How does an antibody grip a surface that mixes greasy side chains, charged groups and exposed backbone, each needing a different partner in place of water? That is the problem posed by this site on a winged helix-turn-helix domain-containing protein from Pseudonocardiaceae.

The target: MTHTVRVHDRPVPLTRKEFELLTLLACHPGDVVGRRQILRQVWDDDDLTRSRTIDTHVNSLRRKLGSSDWVVTVRGVGFRLAEI

The starting antibody Fv: VH: QVQLLESGGKLVKPGGSLRLSCAASGFTFSDYGMIWIRQAPGKGLEWISYISSDGSRTIYADSLMGRFTISRDNAKNSLYLQMNSLRTEDTAVYYCARDRRLLLRINDTEPYEDHWGQGTLVTVSS VL: DIVMTQSPLSLPVTPGEPASISCRSSQSVLFGDGYNLLEWYLQKPGQSPQLLIYLASNRASGVPDRFSGSGSGTDFTLKISRVEAEDAGVYYCMQLREIPYTFGGGTKVEIK

Backbone model:
Amino acid sequence: MTHTVRVHDRPVPLTRKEFELLTLLACHPGDVVGRRQILRQVWDDDDLTRSRTIDTHVNSLRRKLGSSDWVVTVRGVGFRLAEI
Amino acid sequence: QVQLLESGGKLVKPGGSLRLSCAASGFTFSDYGMIWIRQAPGKGLEWISYISSDGSRTIYADSLMGRFTISRDNAKNSLYLQMNSLRTEDTAVYYCARDRRLLLRINDTEPYEDHWGQGTLVTVSS
Amino acid sequence: DIVMTQSPLSLPVTPGEPASISCRSSQSVLFGDGYNLLEWYLQKPGQSPQLLIYLASNRASGVPDRFSGSGSGTDFTLKISRVEAEDAGVYYCMQLREIPYTFGGGTKVEIK
């Protein structure tokens, strides 16, 4: 089964974890998804000292989607997807 | 094929209330946010309200001054607009439309299309 | 709110001649590197609005190639290379960069 992401008509190949992270954020439009929830739902992990993996994937998502504006950091809380 | 059909528009007196409905078909209604747009006779278009796909987030134009409530029933594929304390300046054709995530698509292969209903006329007059 | 300003308000056109409609926004509608969140609609007499152009320059499905959109940031243009009788109606631009989505005041295209 192929999980697909496009920005306009441009295909955006994502890793499995990048796709899962994007999908989680997209299921909560306008809402901030906290780091603990992201770790639990994407990495099956609840250790916040290991949350740097989230930052790495967010940075990769921003690059692959073509703008840092796609994933908004809410400091001290988590991330949300732009409503575009 | 996507279809949206507004209903409930009629003549009401100032200060009255009216509920508009929008019946949706031809797409998975619960996947999309929805909007209401109105057009006063002979005038331009005005976005007035938004509701998210699960109904958890609503936004209203400031011009409504808290008098309208948007809602949806995903089990019935229906969108609603409750209009209270109606004024003559609320006289308009009211359209429902699918709010769409036009730029980012996840597992979505549908053509880029936008669909508006045909509109329902609300007349507020003494 | 982003204010959208259209000109001209009215545009009488002889069939077969070109037409050009301007839309300016009070703030940039650009998202990222090149996605102008600007749409053009046509409302024919007695009908609901129909999408013509999305992302400033892409024709919607079924829209004839005589329609073209251009511009970036705050200045946008819709051109009709050869106006036909069926093109009569009111043209609106709309920004989707931020809620509330806002429309231009409209440009009425009339066939002389």

Binder residues carry HC or LC, for heavy or light chain, and unlabelled residues are the target's. Numbering runs sequentially along each chain. Each design modifies the best so far, the incumbent, and is discarded unless it improves on it. All structures and shifts in binding are computed, not measured.

Q: LC Y35, in CDR-L1, rests against V7. Does changing Y to L at LC position 35 tighten binding?

A: No, predicted binding is weaker. Leucine only grazes V7, while HC L103 loses its contact with W70 and HC D108 its hydrogen bond to R6. The ring may help brace the neighbouring heavy-chain loop.

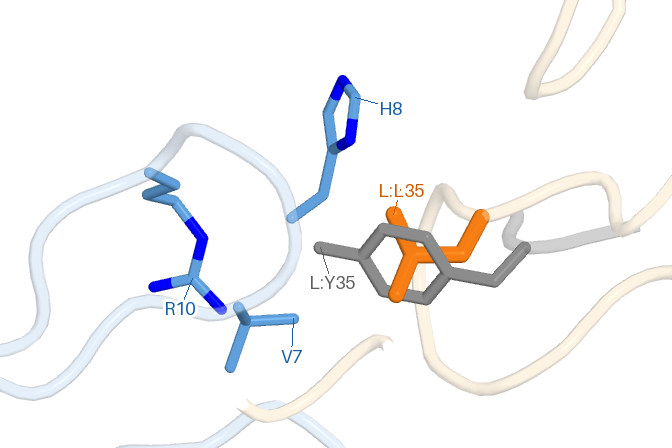
Y (gray) to L (orange) at LC position 35, with target V7, H8 and R10 in blue. Here and below, any dashes link polar atoms that lie close in one sampled model; the text counts only contacts that most of the models share.

Q: HC L104, in CDR-H3, nestles against L22, W70 and L81, and LC D33 brushes G66. Does L to A at HC position 104, with D to P at LC position 33, disrupt association?

A: Yes, predicted association suffers severely, and no reliable binding arrangement emerges. Alanine probably underfills a hydrophobic patch, though proline could also distort CDR-L1.

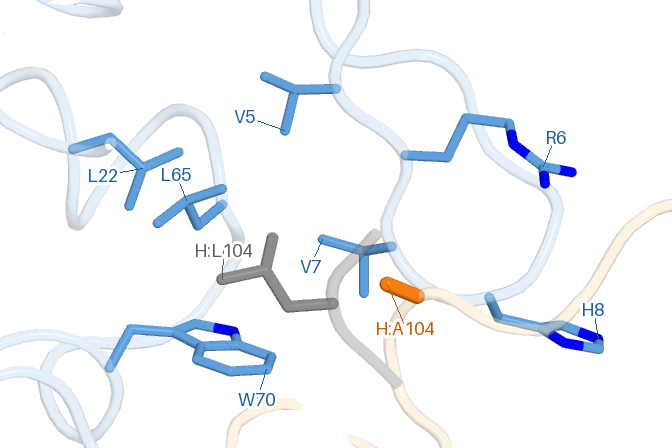
L to A at HC position 104, overlaid on the earlier pose near L22, L65 and W70.

Q: Should I worry about changing that same leucine alone, L to H at HC position 104?

A: Yes, binding is predicted to worsen greatly, leaving the contacts uncertain. Polar histidine likely suits L22, W70 and L81 poorly.

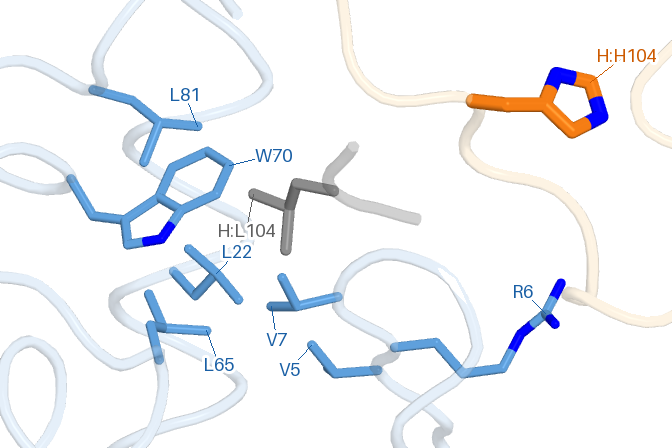
L to H at HC position 104, overlaid on the earlier pose near L22, W70 and L81.

Q: HC R105 pairs backbones with R6 and lies against it despite their like charges, while HC I106 contacts F19 and L22. Does R to W at HC position 105, with I to Y at HC position 106, strengthen binding?

A: No, modelled binding is far weaker, with no dependable structure. Two large rings may crowd the loop, but their effects cannot be separated.

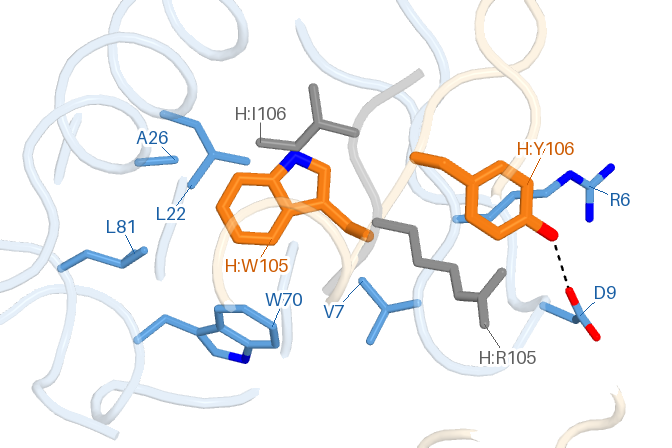
R to W at HC position 105 and I to Y at HC position 106, with R6, L22 and W70.

Q: HC R101 grazes I84, HC D108's backbone hydrogen-bonds to R6, and LC F31 sits against D69, W70, A82 and I84. Do R to V at HC position 101, D to L at HC position 108 and F to L at LC position 31 disrupt association?

A: Yes, computed association is much poorer, and the complex is ill-defined. Losing the well-surrounded phenylalanine ring is one plausible cause among three.

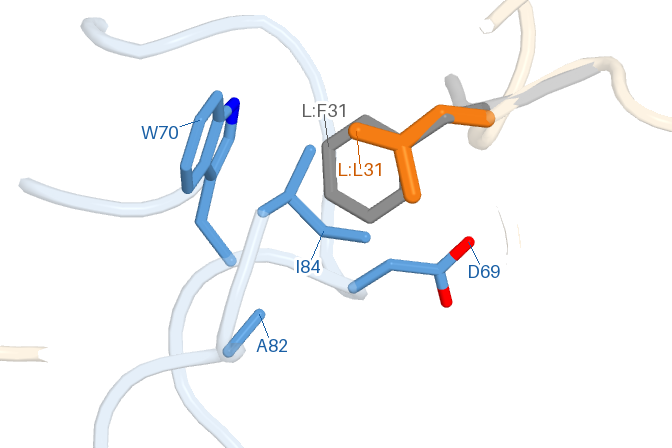
F to L at LC position 31, overlaid on the earlier pose near D69, W70, A82 and I84.

Q: Might R to L at HC position 105 alone, which removes the positive charge beside R6, wreck binding?

A: Yes, the predicted loss is large, and the antibody has no clear placement. The original contacts do not explain this, though the position may need a long, polar side chain.

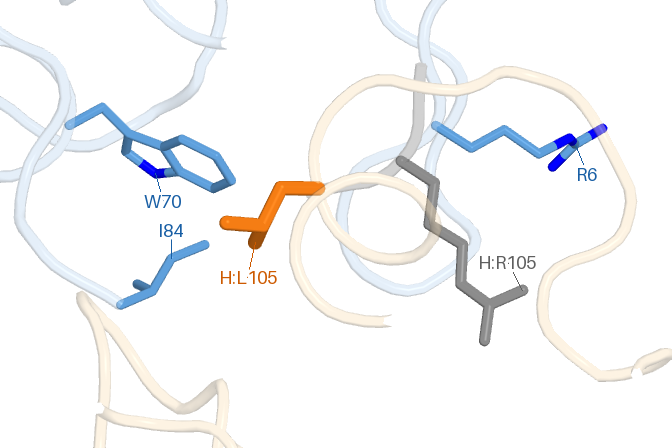
R to L at HC position 105, with R6, W70 and I84.

Q: HC T109 skims R6, as LC D33 does G66. Does T to N at HC position 109, with D to N at LC position 33, tighten binding?

A: No, expected binding is far weaker, with no trustworthy arrangement. Such faint contacts do not account for the drop.

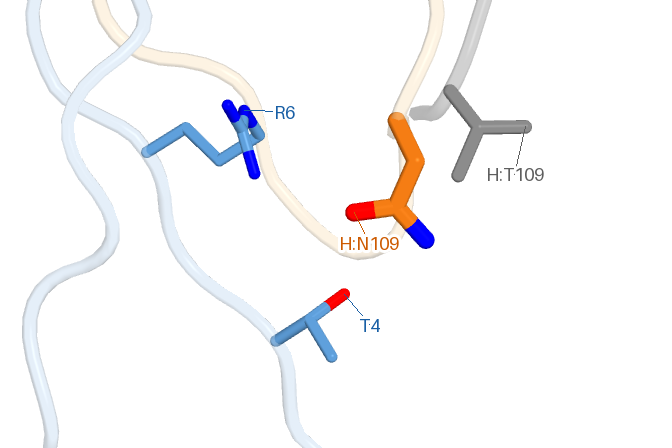
T to N at HC position 109, with T4 and R6.

Q: HC D108, in CDR-H3, hydrogen-bonds to R6 through its backbone. Does D to N at HC position 108 disrupt association?

A: No, predicted association improves, and this becomes the incumbent. Asparagine loses that bond and only brushes T4 and R6, so the contacts offer no explanation. Removing the charge may favor the loop's bound shape.

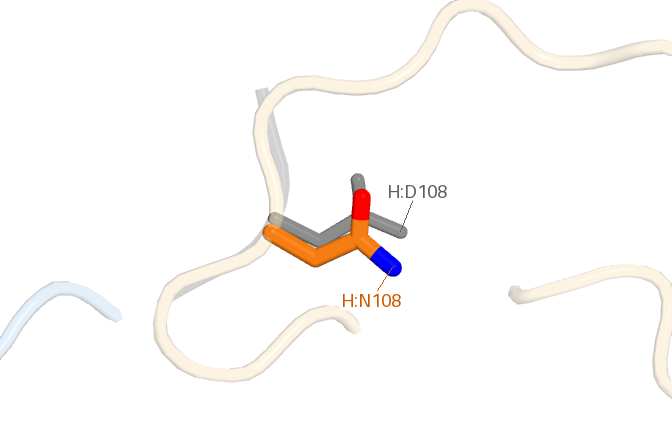
D to N at HC position 108, with no target residue close enough to draw.

Q: HC G33, in CDR-H1, has no consistent contact with the target. Is G to T at HC position 33 a cause for concern?

A: Yes, binding is predicted to worsen. Threonine finds no partner either, so the cost is probably indirect, perhaps crowding within the antibody.

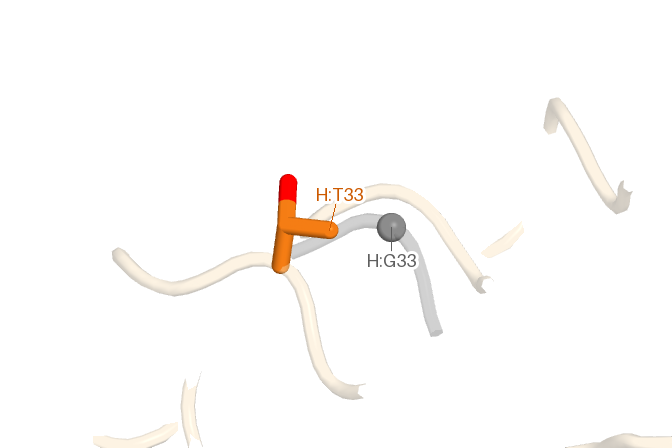
G to T at HC position 33, with no target residue near enough to show.

Q: HC I59, in CDR-H2, makes no lasting contact, and LC R97, in CDR-L3, grazes I84. Does I to M at HC position 59, with R to Y at LC position 97, strengthen binding?

A: No, modelled binding falls sharply, and the complex is uncertain. These sparse contacts leave the cause unclear.

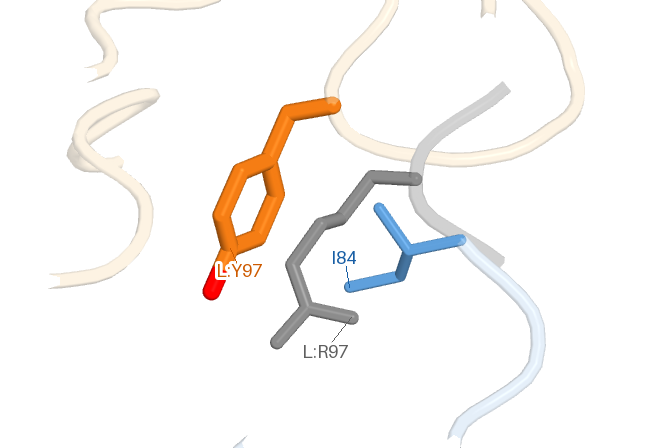
R to Y at LC position 97, beside I84.

Q: HC L104 lies against L22, W70 and L81, and LC Y35 against V7 and H8. Does L to R at HC position 104, with Y to F at LC position 35, disturb association?

A: Yes, predicted association is badly disrupted, with no settled placement. Burying a charge in that greasy patch is likely costly, though the lost tyrosine hydroxyl may contribute.

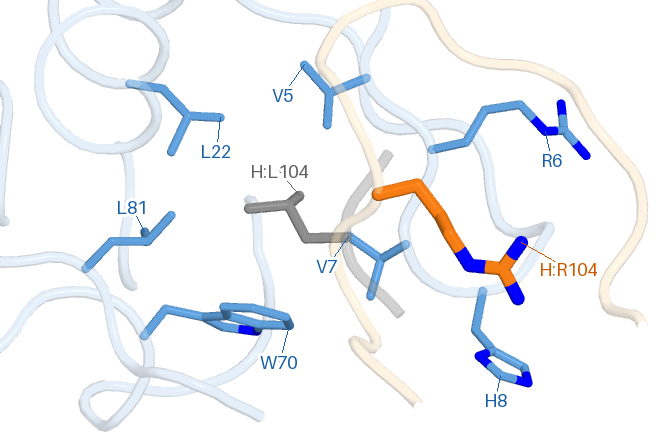
L to R at HC position 104, with L22, W70 and L81.

Q: HC N108 brushes T4 and R6, LC D33 rests on G66, and LC N58, in CDR-L2, grazes H8. Should I worry about combining N to D at HC position 108, D to S at LC position 33 and N to Y at LC position 58?

A: Yes, computed binding declines. Aspartate regains its backbone bond to R6, serine only skims G66, and tyrosine settles against H8. Undoing the earlier gain and loosening the G66 contact may outweigh any help from the ring.

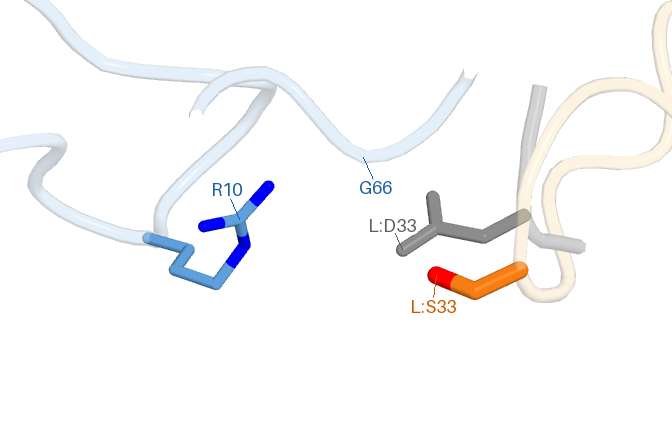
D to S at LC position 33, with R10 and G66.

Q: HC L103 pairs backbones with H8 and presses against H8, W70 and I84, while LC L55 also contacts H8. Does L to W at HC position 103, with L to I at LC position 55, tighten binding?

A: No, predicted binding is far weaker, and no new contacts can be trusted. Tryptophan may be too bulky here, although isoleucine's different branching could also matter.

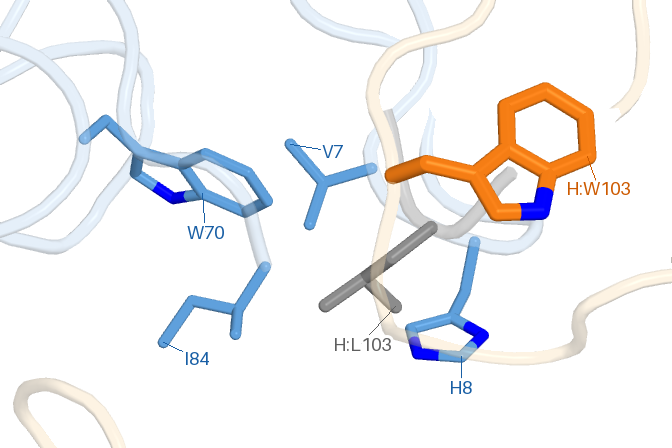
L to W at HC position 103, with H8, W70 and I84.

Q: HC D99, at the start of CDR-H3, has no stable target contact, HC R105 pairs backbones with R6, and LC N58 grazes H8. Do D to R at HC position 99, R to K at HC position 105 and N to Y at LC position 58 disrupt association?

A: No, modelled association is promoted, and all three changes join the incumbent. Arginine hydrogen-bonds to E83's backbone, lysine keeps the R6 pairing, and tyrosine both lies against H8 and hydrogen-bonds to it. HC Y50 also engages E83 and HC S52 meets G30, while LC F31 loses A82. The added hydrogen bonds plausibly help, but no single change can claim the gain.

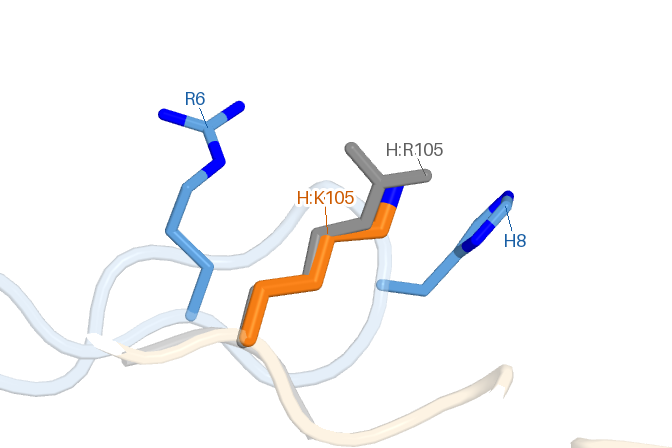
R to K at HC position 105, with R6 and H8.

Q: HC S53, in CDR-H2, nestles against P29 and hydrogen-bonds to its backbone and to D31. LC F31 contacts D69, W70 and I84. Might S to T at HC position 53, with F to N at LC position 31, wreck binding?

A: Yes, a steep loss is predicted, with no reliable structure. Asparagine probably cannot replace the ring's hydrophobic surface, and threonine's extra methyl may upset closely fitted hydrogen bonds.

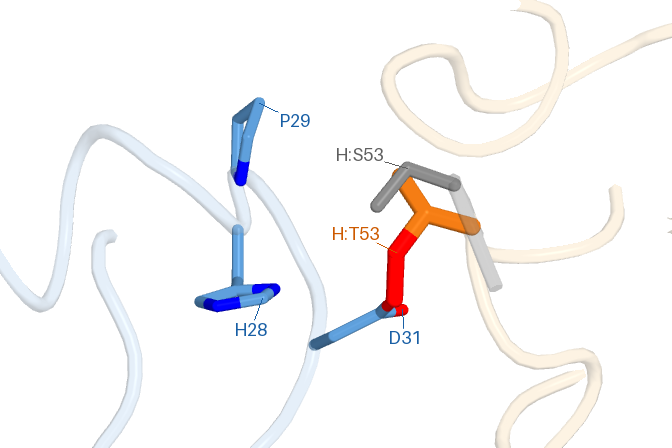
S to T at HC position 53, with H28, P29 and D31.

Q: HC S56, in CDR-H2, brushes D31, and LC I99, in CDR-L3, has no consistent contact. Does S to Y at HC position 56, with I to S at LC position 99, tighten binding?

A: Yes, predicted binding is tighter, making this the incumbent. Neither position gains a contact. Elsewhere, HC S52 trades G30 and D31 for P29, HC R57 settles against G30, and HC R101 replaces HC Y50 in lying against E83. The benefit therefore seems indirect.

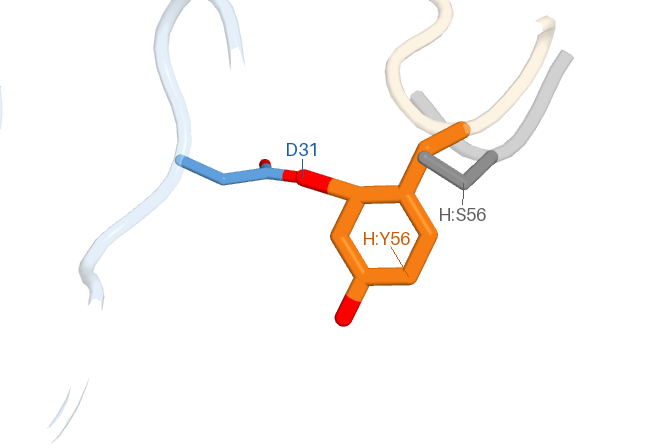
S to Y at HC position 56 near D31, with the old binder overlaid on the new pose.

This last design is the best overall, predicted to bind far better than the start. It carries HC Y56, HC R99, HC K105, HC N108, LC Y58 and LC S99.

Its sequence: VH: QVQLLESGGKLVKPGGSLRLSCAASGFTFSDYGMIWIRQAPGKGLEWISYISSDGYRTIYADSLMGRFTISRDNAKNSLYLQMNSLRTEDTAVYYCARRRRLLLKINNTEPYEDHWGQGTLVTVSS VL: DIVMTQSPLSLPVTPGEPASISCRSSQSVLFGDGYNLLEWYLQKPGQSPQLLIYLASYRASGVPDRFSGSGSGTDFTLKISRVEAEDAGVYYCMQLRESPYTFGGGTKVEIK

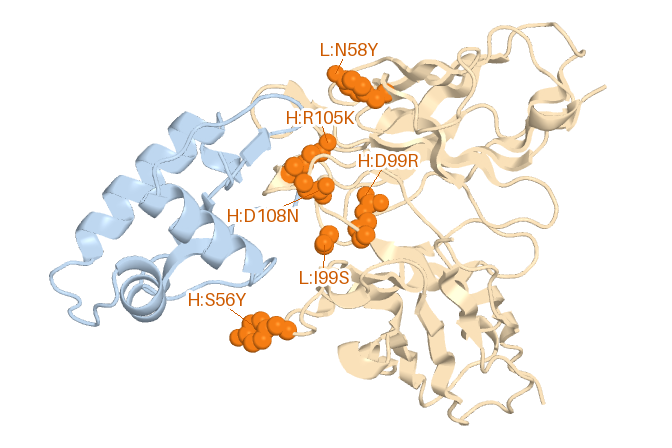
The final complex, with the target pale blue, the binder pale orange and the changed side chains as orange spheres.

The predictions favor a CDR-H3 that pairs its backbone with the target's, joining HC positions 103, 105 and 107 to H8, R6 and T4. They favor medium-sized aliphatic side chains at HC positions 103, 104 and 106 to cover F19, L22, W70, L81 and I84, a long positive residue at HC position 105, and asparagine over aspartate at HC position 108.

Around that core, the best model places aromatic rings at LC position 31 against W70 and I84, and at LC positions 35 and 58 beside H8, while HC R57 forms a salt bridge with E83. The predictions argue against small, polar or charged residues at HC position 104, hydrophobic ones at HC position 105, leucine at LC position 35 and threonine at HC position 33. Bulky rings at HC positions 103 and 106 and the loss of LC F31 also look risky, though these appear only alongside other changes.